Researcher: The target is a pilus assembly protein from Pseudomonadota, with this sequence: MKYAICATLLLSLSGCLTMSGEYTVTAHDASGAQITKLGTFTAEGHNIYPIRNAFCLNAPGATVIIRDARTGEELRSESPYHCR

The starting minibinder is: QIKFKSKSAQQAYIILIQLLESNDDDDFEFEIEEVEDDSGTYYLITVIRDGKKDKFTFKFYPN

Predicted structure:
């Protein structure tokens, strides 16, 4: 048959889910420097939110940066997050 | 009272306790394991929410 089914092309798609995977979470002060006492946490998916909230409680006014742990790219929908 | 092998493990625990105290009244159990690999030393933290059988793992990298 002359038309192969393109099933193999489905495996090459990327970027299906933005909240699937591991993310790194860090807090930064007004100068942009990482707040070192809070360290760096890695969490899967929606577990980034408890970490973000704890960072904001510990450092009001900080900026929380959330990045894909594999690529280092900022999770644009959730980062930067400005603590009140 | 929990005793820690390092200051970094104590730091991770303090942050997680503040998170849990701020969010709900559920009972939580914690396990903290020090792991070394090619990326360095980190702490694997397992949080178990009592009565829900939910387990969450976090990796904490001290600076």
């Amino acid at each position: 048959m002359k038309y192969a089914i393109c099933a193999t092309l489905l495996l090459s798609l990327s970027g299906c889910l933005t909240m699937s995977g591991e993310y790194t979470v860090t807090a930064h002060d007004a100068s942009g420097a990482q707040i070192t006492k809070l360290g760096t946490f890695t969490a899967e998916g929606h577990n980034i939110y408890p970490i973000r909230n704890a960072f904001c409680l510990n450092a009001p006014g900080a900026t929380v940066i959330i990045r894909d742990a594999r690529t280092g790219e900022e999770l644009r929908s959730e980062s930067p997050y400005h603590c009140r | 009272q929990i005793k820690f092998k390092s200051k970094s493990a104590q730091q991770a625990y303090i942050i997680l306790i503040q998170l849990l105290e701020s969010n709900d009244d559920d009972d939580f159990e914690f396990e903290i394991e020090e792991v070394e690999d090619d990326s360095g030393t980190y702490y694997l933290i397992t949080v178990i929410r009592d009565g829900k059988k939910d387990k969450f793992t976090f990796k904490f990298y001290p600076n």

Modeller: All structures here, and all judgements that a change strengthens, weakens or maintains binding, are computed rather than measured.

Researcher: The first variant is L19E. Leu19, in the binder's first helix, rests against target Pro50 and Ala54. What does glutamate do there?

Modeller: It gives a large predicted gain and becomes the baseline. Glu19 keeps both contacts and also lies against target Asn53, forming a hydrogen bond with it. The likely reason is that its carbon stem preserves the packing while its carboxylate engages a polar partner that leucine cannot.

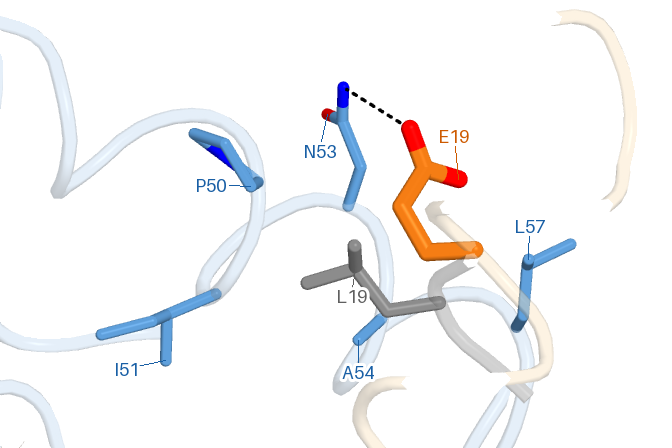
L19E beside target Pro50, Asn53 and Ala54, with the old side chain gray, the new one orange and target residues blue. Only one of the repeated predictions is pictured each time, with dashes for its possible hydrogen bonds; the text follows the consensus of the predictions, so the two can differ.

Researcher: What about E19V with Y61S? Glu19 has the contacts just described, and Tyr61, on the binder's third strand, shares a backbone hydrogen bond with target Thr40.

Modeller: Predicted affinity is lower. Val19 touches target Pro50 and Ala54 but loses Asn53, while Ser61 loses the Thr40 bond and only grazes target Gly39. Either missing hydrogen bond could account for the drop.

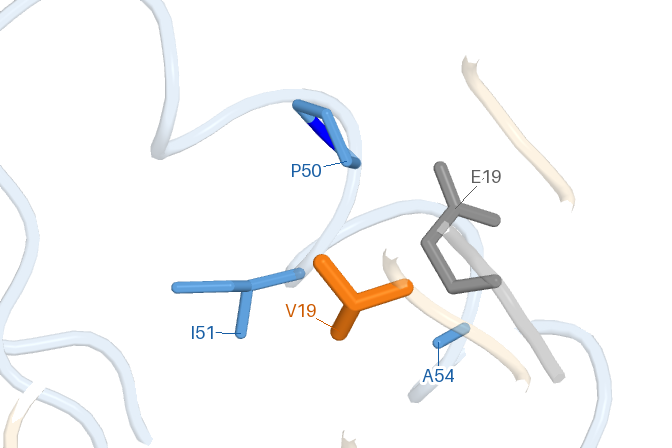
E19V near target Pro50, Ile51 and Ala54, with the old binder overlaid on the new pose.

Researcher: Next come L16M and K59R. In the baseline, binder Leu16 touches target Phe41, and binder Lys59 pairs its backbone with target Thr42.

Modeller: This is a poorer predicted binder. Met16 still meets Phe41. Arg59 keeps the backbone bond, leans on Thr42 and forms a salt bridge with target Glu22. These contacts don't explain the loss, and neither substitution can be singled out here.

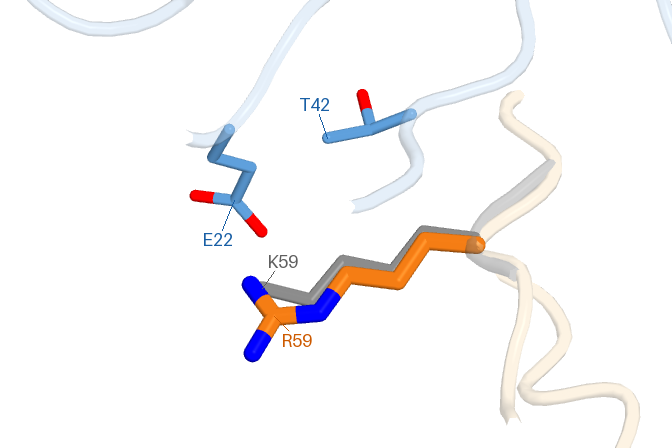
K59R with target Glu22 and Thr42.

Researcher: The binder's terminal Asn63 only brushes target Gln34, Thr36, Gly39 and Thr40. How does N63Q fare?

Modeller: Predicted affinity is about the same, so asparagine stays. The longer glutamine settles against Thr36, but that contact seems to add little, perhaps because a chain end is mobile.

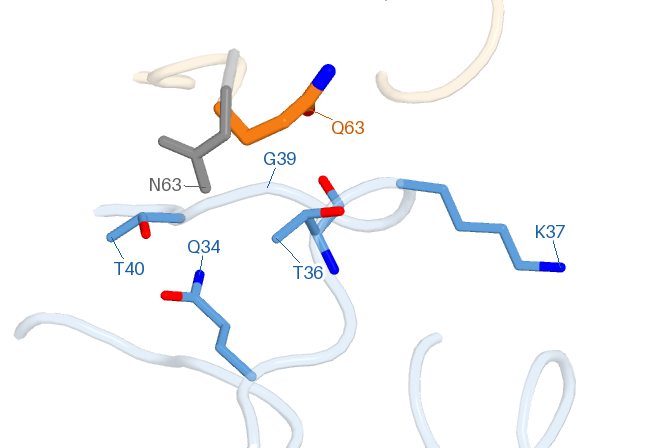
N63Q near target Gln34, Thr36, Gly39 and Thr40.

Researcher: Phe60, on the binder's third strand, lies against target Leu38, Gly39 and Phe41. What happens with F60V?

Modeller: A large predicted loss. The binder can no longer be placed reliably on the target, so there are no new contacts to describe. A short, branched valine probably cannot cover the surface that the flat aromatic ring spans.

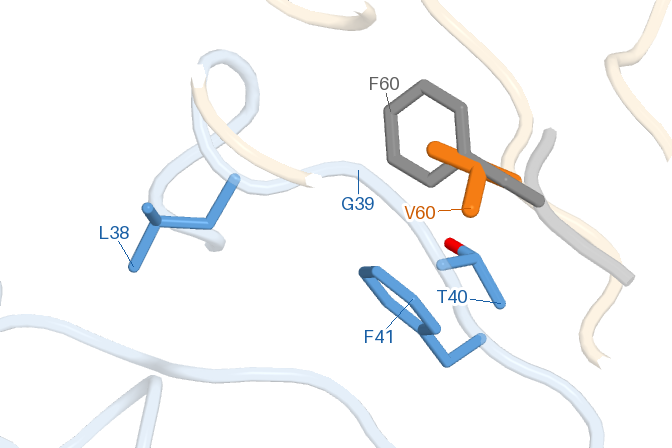
F60V with target Leu38, Gly39 and Phe41.

Researcher: And A12V with F58H? Binder Ala12 touches target Phe41, and binder Phe58 sits against target Ala43, Asn47 and Ile51.

Modeller: The pair lowers predicted affinity. The binder shifts, with Val12 meeting target Leu38, Phe41, Phe55 and Asn58. His58 leaves the old site to touch Phe41 and hydrogen bond to the Leu38 backbone. Contacts appear elsewhere, including a hydrogen bond from binder Asp54 to target Asn47. However, binder Lys59 loses its backbone bond to target Thr42, and binder Glu19 and Phe60 lose target Ala54 and Gly39, respectively. Extra bulk at 12 or a more polar ring at 58 could be displacing the binder.

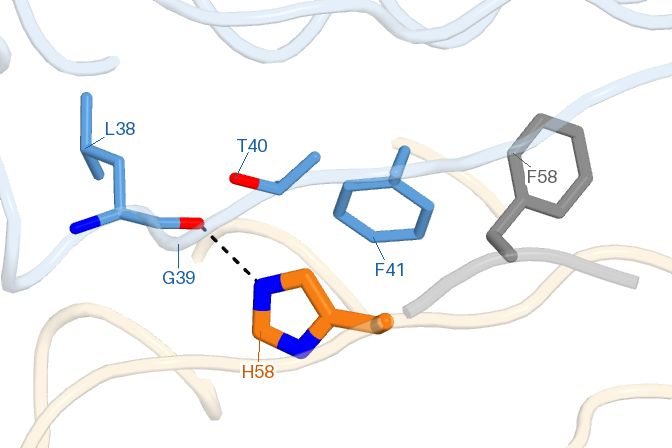
F58H near target Leu38 and Phe41, with the old binder overlaid on the new pose.

Researcher: Another variant combines K53V and F60Y. Lys53 is in a binder loop with no persistent target contact, and Phe60 covers target Leu38, Gly39 and Phe41.

Modeller: Predicted binding is essentially unchanged, and neither is kept. Val53 also finds no lasting partner. Tyr60 retains the ring's contacts and hydrogen bonds to the Leu38 backbone, while binder Ala12 loses target Phe41 and binder Ile15 loses target Ala54. These changes may offset one another.

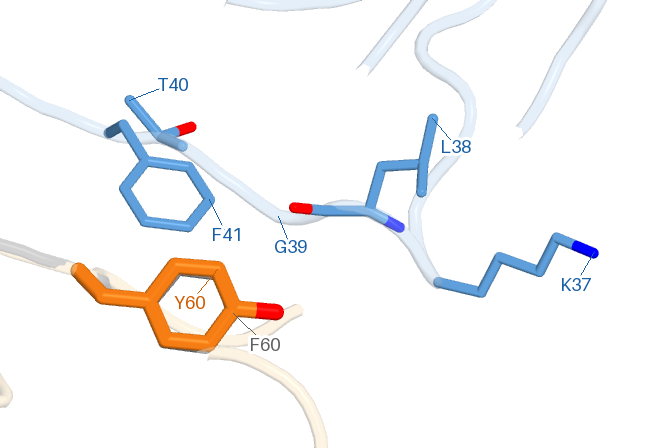
F60Y beside target Leu38, Gly39 and Phe41.

Researcher: Back at binder Asn63, with its faint contacts around target Thr36, what does N63V do?

Modeller: It makes a poorer predicted binder. Val63 rests on Thr36, as glutamine did, so that contact doesn't explain the difference. A polar side chain may simply suit this chain end better.

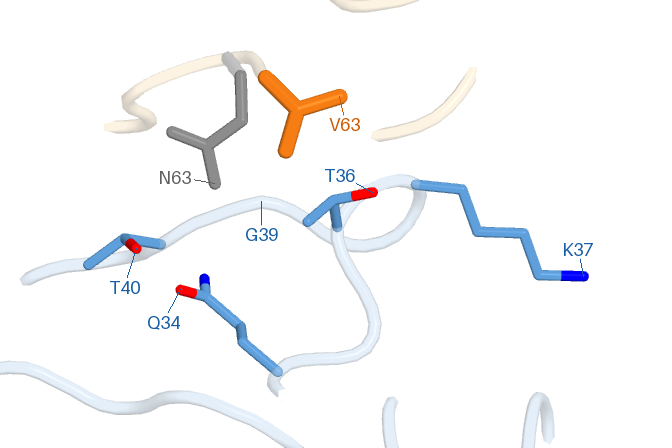
N63V near target Gln34, Thr36, Gly39 and Thr40.

Researcher: How about K59M, where the binder's lysine bonds through its backbone to target Thr42?

Modeller: There is no clear predicted gain or loss, and lysine stays. Met59 keeps the bond and presses against Thr42. Binder Tyr61 gains packing with target Thr40, while binder Ala12 and Ile15 lose target Phe41 and Ala54, respectively. The tolerance probably reflects a bond made by the main chain, which needs no particular side chain.

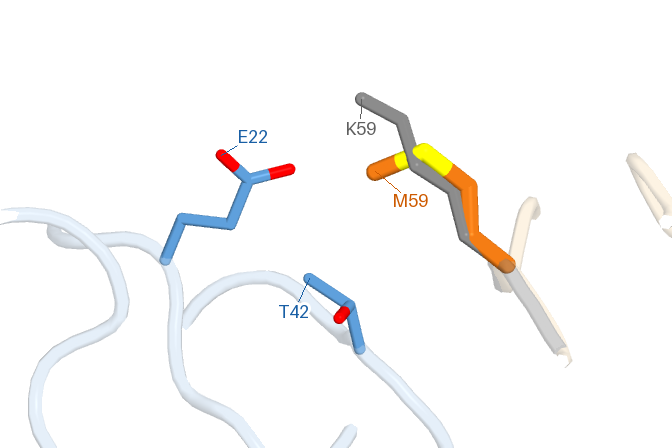
K59M with target Glu22 and Thr42.

Researcher: What does F60Y do alone, at the ring lying on target Leu38, Gly39 and Phe41?

Modeller: Predicted affinity holds level, so Phe60 remains. Tyrosine again keeps the packing and bonds to the Leu38 backbone. Its hydroxyl must give up water to do so, which may cancel the benefit.

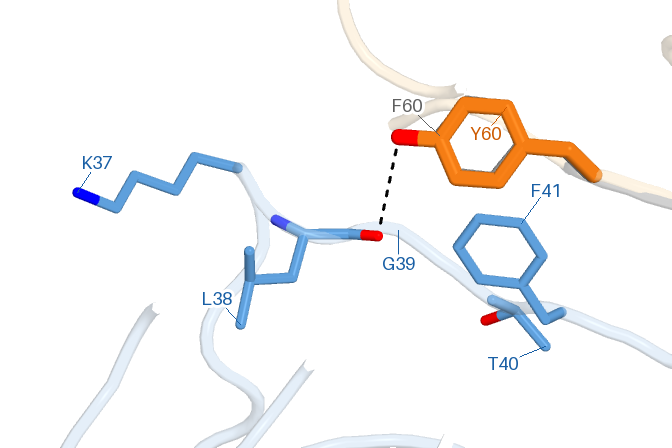
F60Y with target Leu38, Gly39 and Phe41.

Researcher: Next are F56L and T57L, in the binder's third strand. Phe56 rests on target Asn47, and Thr57 only skims target Thr42, Ala43 and Asn47.

Modeller: This is a better predicted binder, and both substitutions join L19E in the baseline. Leu56 hardly reaches Asn47, and Leu57 skims the same residues as threonine. Elsewhere, binder Ile15 gains a backbone hydrogen bond to target Asn58 but loses target Ala54. Binder Tyr61 gains target Thr42, and binder Ala12 loses target Phe41. The leucines' own contacts don't explain the gain; one or both may subtly change how the binder sits.

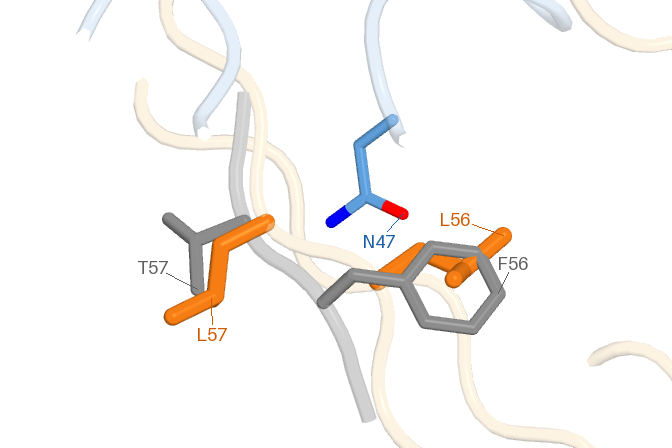
F56L and T57L near target Asn47.

Researcher: On that baseline, consider F60W with N63Q. Binder Phe60 now contacts target Gly39 and Phe41, while binder Asn63 brushes target Gln34 and Gly39.

Modeller: The result is a predicted loss. Trp60 keeps the ring's contacts, adds target Leu38 and bonds to its backbone, and Gln63 lies against target Thr36 and Gly39. Binder Phe58 gains target Phe41, but binder Tyr61 loses target Thr42. The larger ring may disturb the strand, though this pair doesn't isolate it.

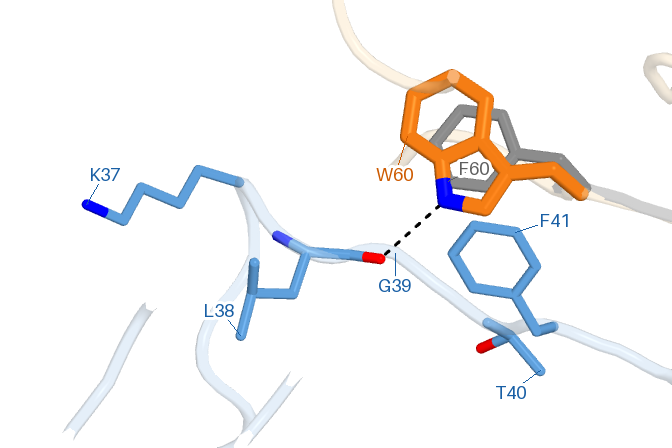
F60W beside target Leu38, Gly39 and Phe41.

Researcher: And F60W by itself, replacing the same ring on target Gly39 and Phe41?

Modeller: Predicted affinity is again lower, so tryptophan alone is enough for a loss. It touches target Leu38 and Phe41 and bonds to the Leu38 backbone, but no longer covers Gly39. The changes at binder Phe58 and Tyr61 recur. The site seems sized for a single six-membered ring, with valine too small and tryptophan too bulky.

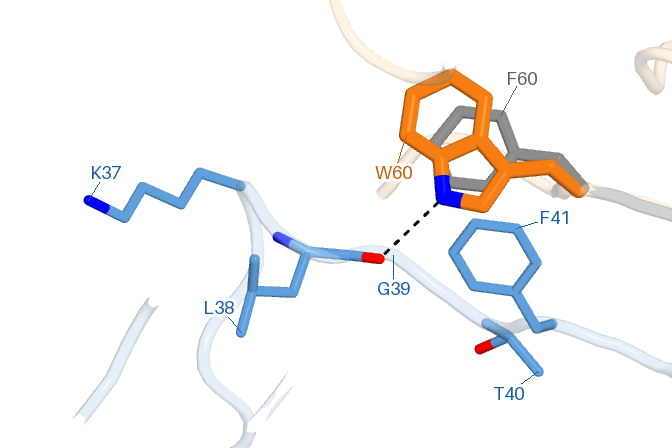
F60W with target Leu38, Gly39 and Phe41.

Researcher: What about I2Q with Y61R? Binder Ile2 has no stable target contact. Binder Tyr61 pairs its backbone with target Thr40 and leans on target Thr42.

Modeller: Predicted affinity is much higher, and both enter the baseline. Gln2 has no steady partner either, and Arg61 keeps the Thr40 bond without the Thr42 packing. Binder Lys59 now rests on Thr42, binder Ala12 regains target Phe41, and binder Glu19 loses target Pro50. Such modest changes don't account for so large a gain. The more polar side chains may suit their surroundings better, but neither can take the credit alone.

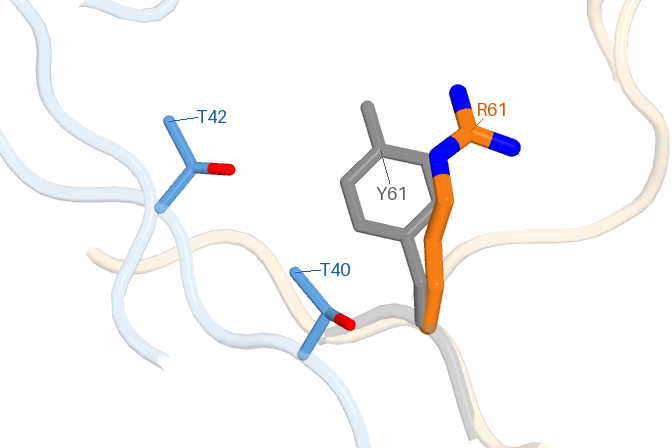
Y61R with target Thr40 and Thr42.

Researcher: In this baseline, binder Lys59 has a salt bridge to target Glu22, besides its packing and backbone bond with target Thr42. What does K59R do?

Modeller: It leaves predicted binding about where it was, and lysine stays. Arginine reproduces all those interactions, so either positive side chain seems adequate. That hints that L16M caused the earlier paired loss, although the baseline was different.

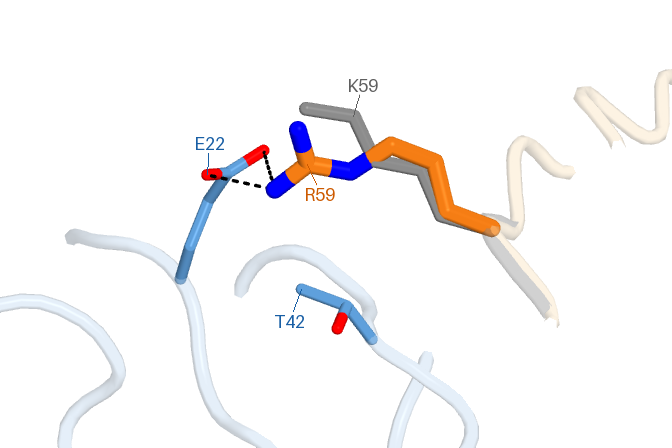
K59R beside target Glu22 and Thr42.

Researcher: And Q11R together with K59R? Gln11, in the binder's helix, hydrogen bonds to the backbone of target Lys37, and Lys59 engages target Glu22 and Thr42.

Modeller: The variant is a comparable predicted binder, and the baseline stands. Arg59 again preserves lysine's contacts, while Arg11 loses the hydrogen bond and only grazes Lys37. That bond therefore appears dispensable.

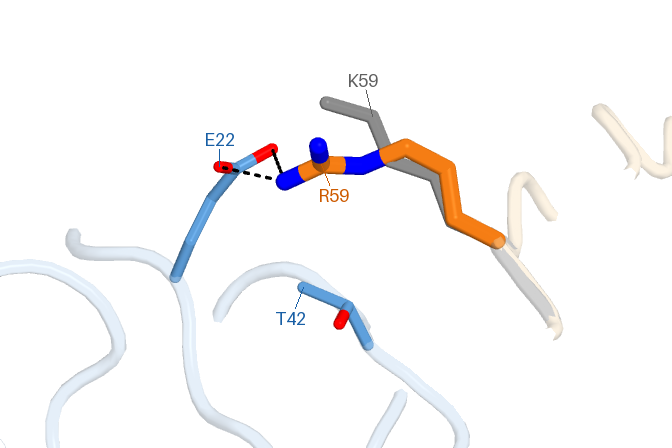
K59R near target Glu22 and Thr42.

Researcher: Which design is best overall?

Modeller: The one carrying I2Q, L19E, F56L, T57L and Y61R. It is a far better predicted binder than the start, with a confidently modelled interface. Its sequence is: QQKFKSKSAQQAYIILIQELESNDDDDFEFEIEEVEDDSGTYYLITVIRDGKKDKLLFKFRPN

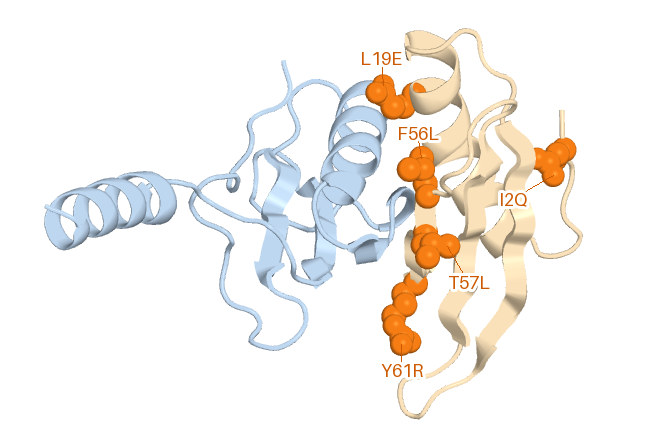
The whole final complex, with the target pale blue, the binder pale orange and side chains that differ from the start as orange spheres.

Researcher: What does this target want from a binder?

Modeller: The predictions favor a strand and a helix that together surround target Phe41. The strand pairs its backbone with target Thr42 and Thr40 through binder positions 59 and 61. Lysine or arginine at 59 can reach target Glu22, though methionine is tolerated on an earlier baseline. Position 60 does best with phenylalanine or tyrosine, and binder Phe58 covers target Ala43, Asn47 and Ile51.

On the helix, binder Ala12, Ile15 and Leu16 supply nonpolar packing against target Leu38, Phe41, Ile51 and Phe55. Glutamate at 19, bonding to target Asn53, is the only substitution that gives a predicted gain on its own. Leu56 with Leu57, and Gln2 with Arg61, are favored in the binder as pairs.

The predictions disfavor valine or tryptophan at 60 and valine at 63, along with the pairs E19V and Y61S, L16M and K59R, and A12V and F58H. Extra contacts alone often bring no predicted gain, so preserve the backbone pairing, the ring size at 60 and the polar contact at 19 before adding more.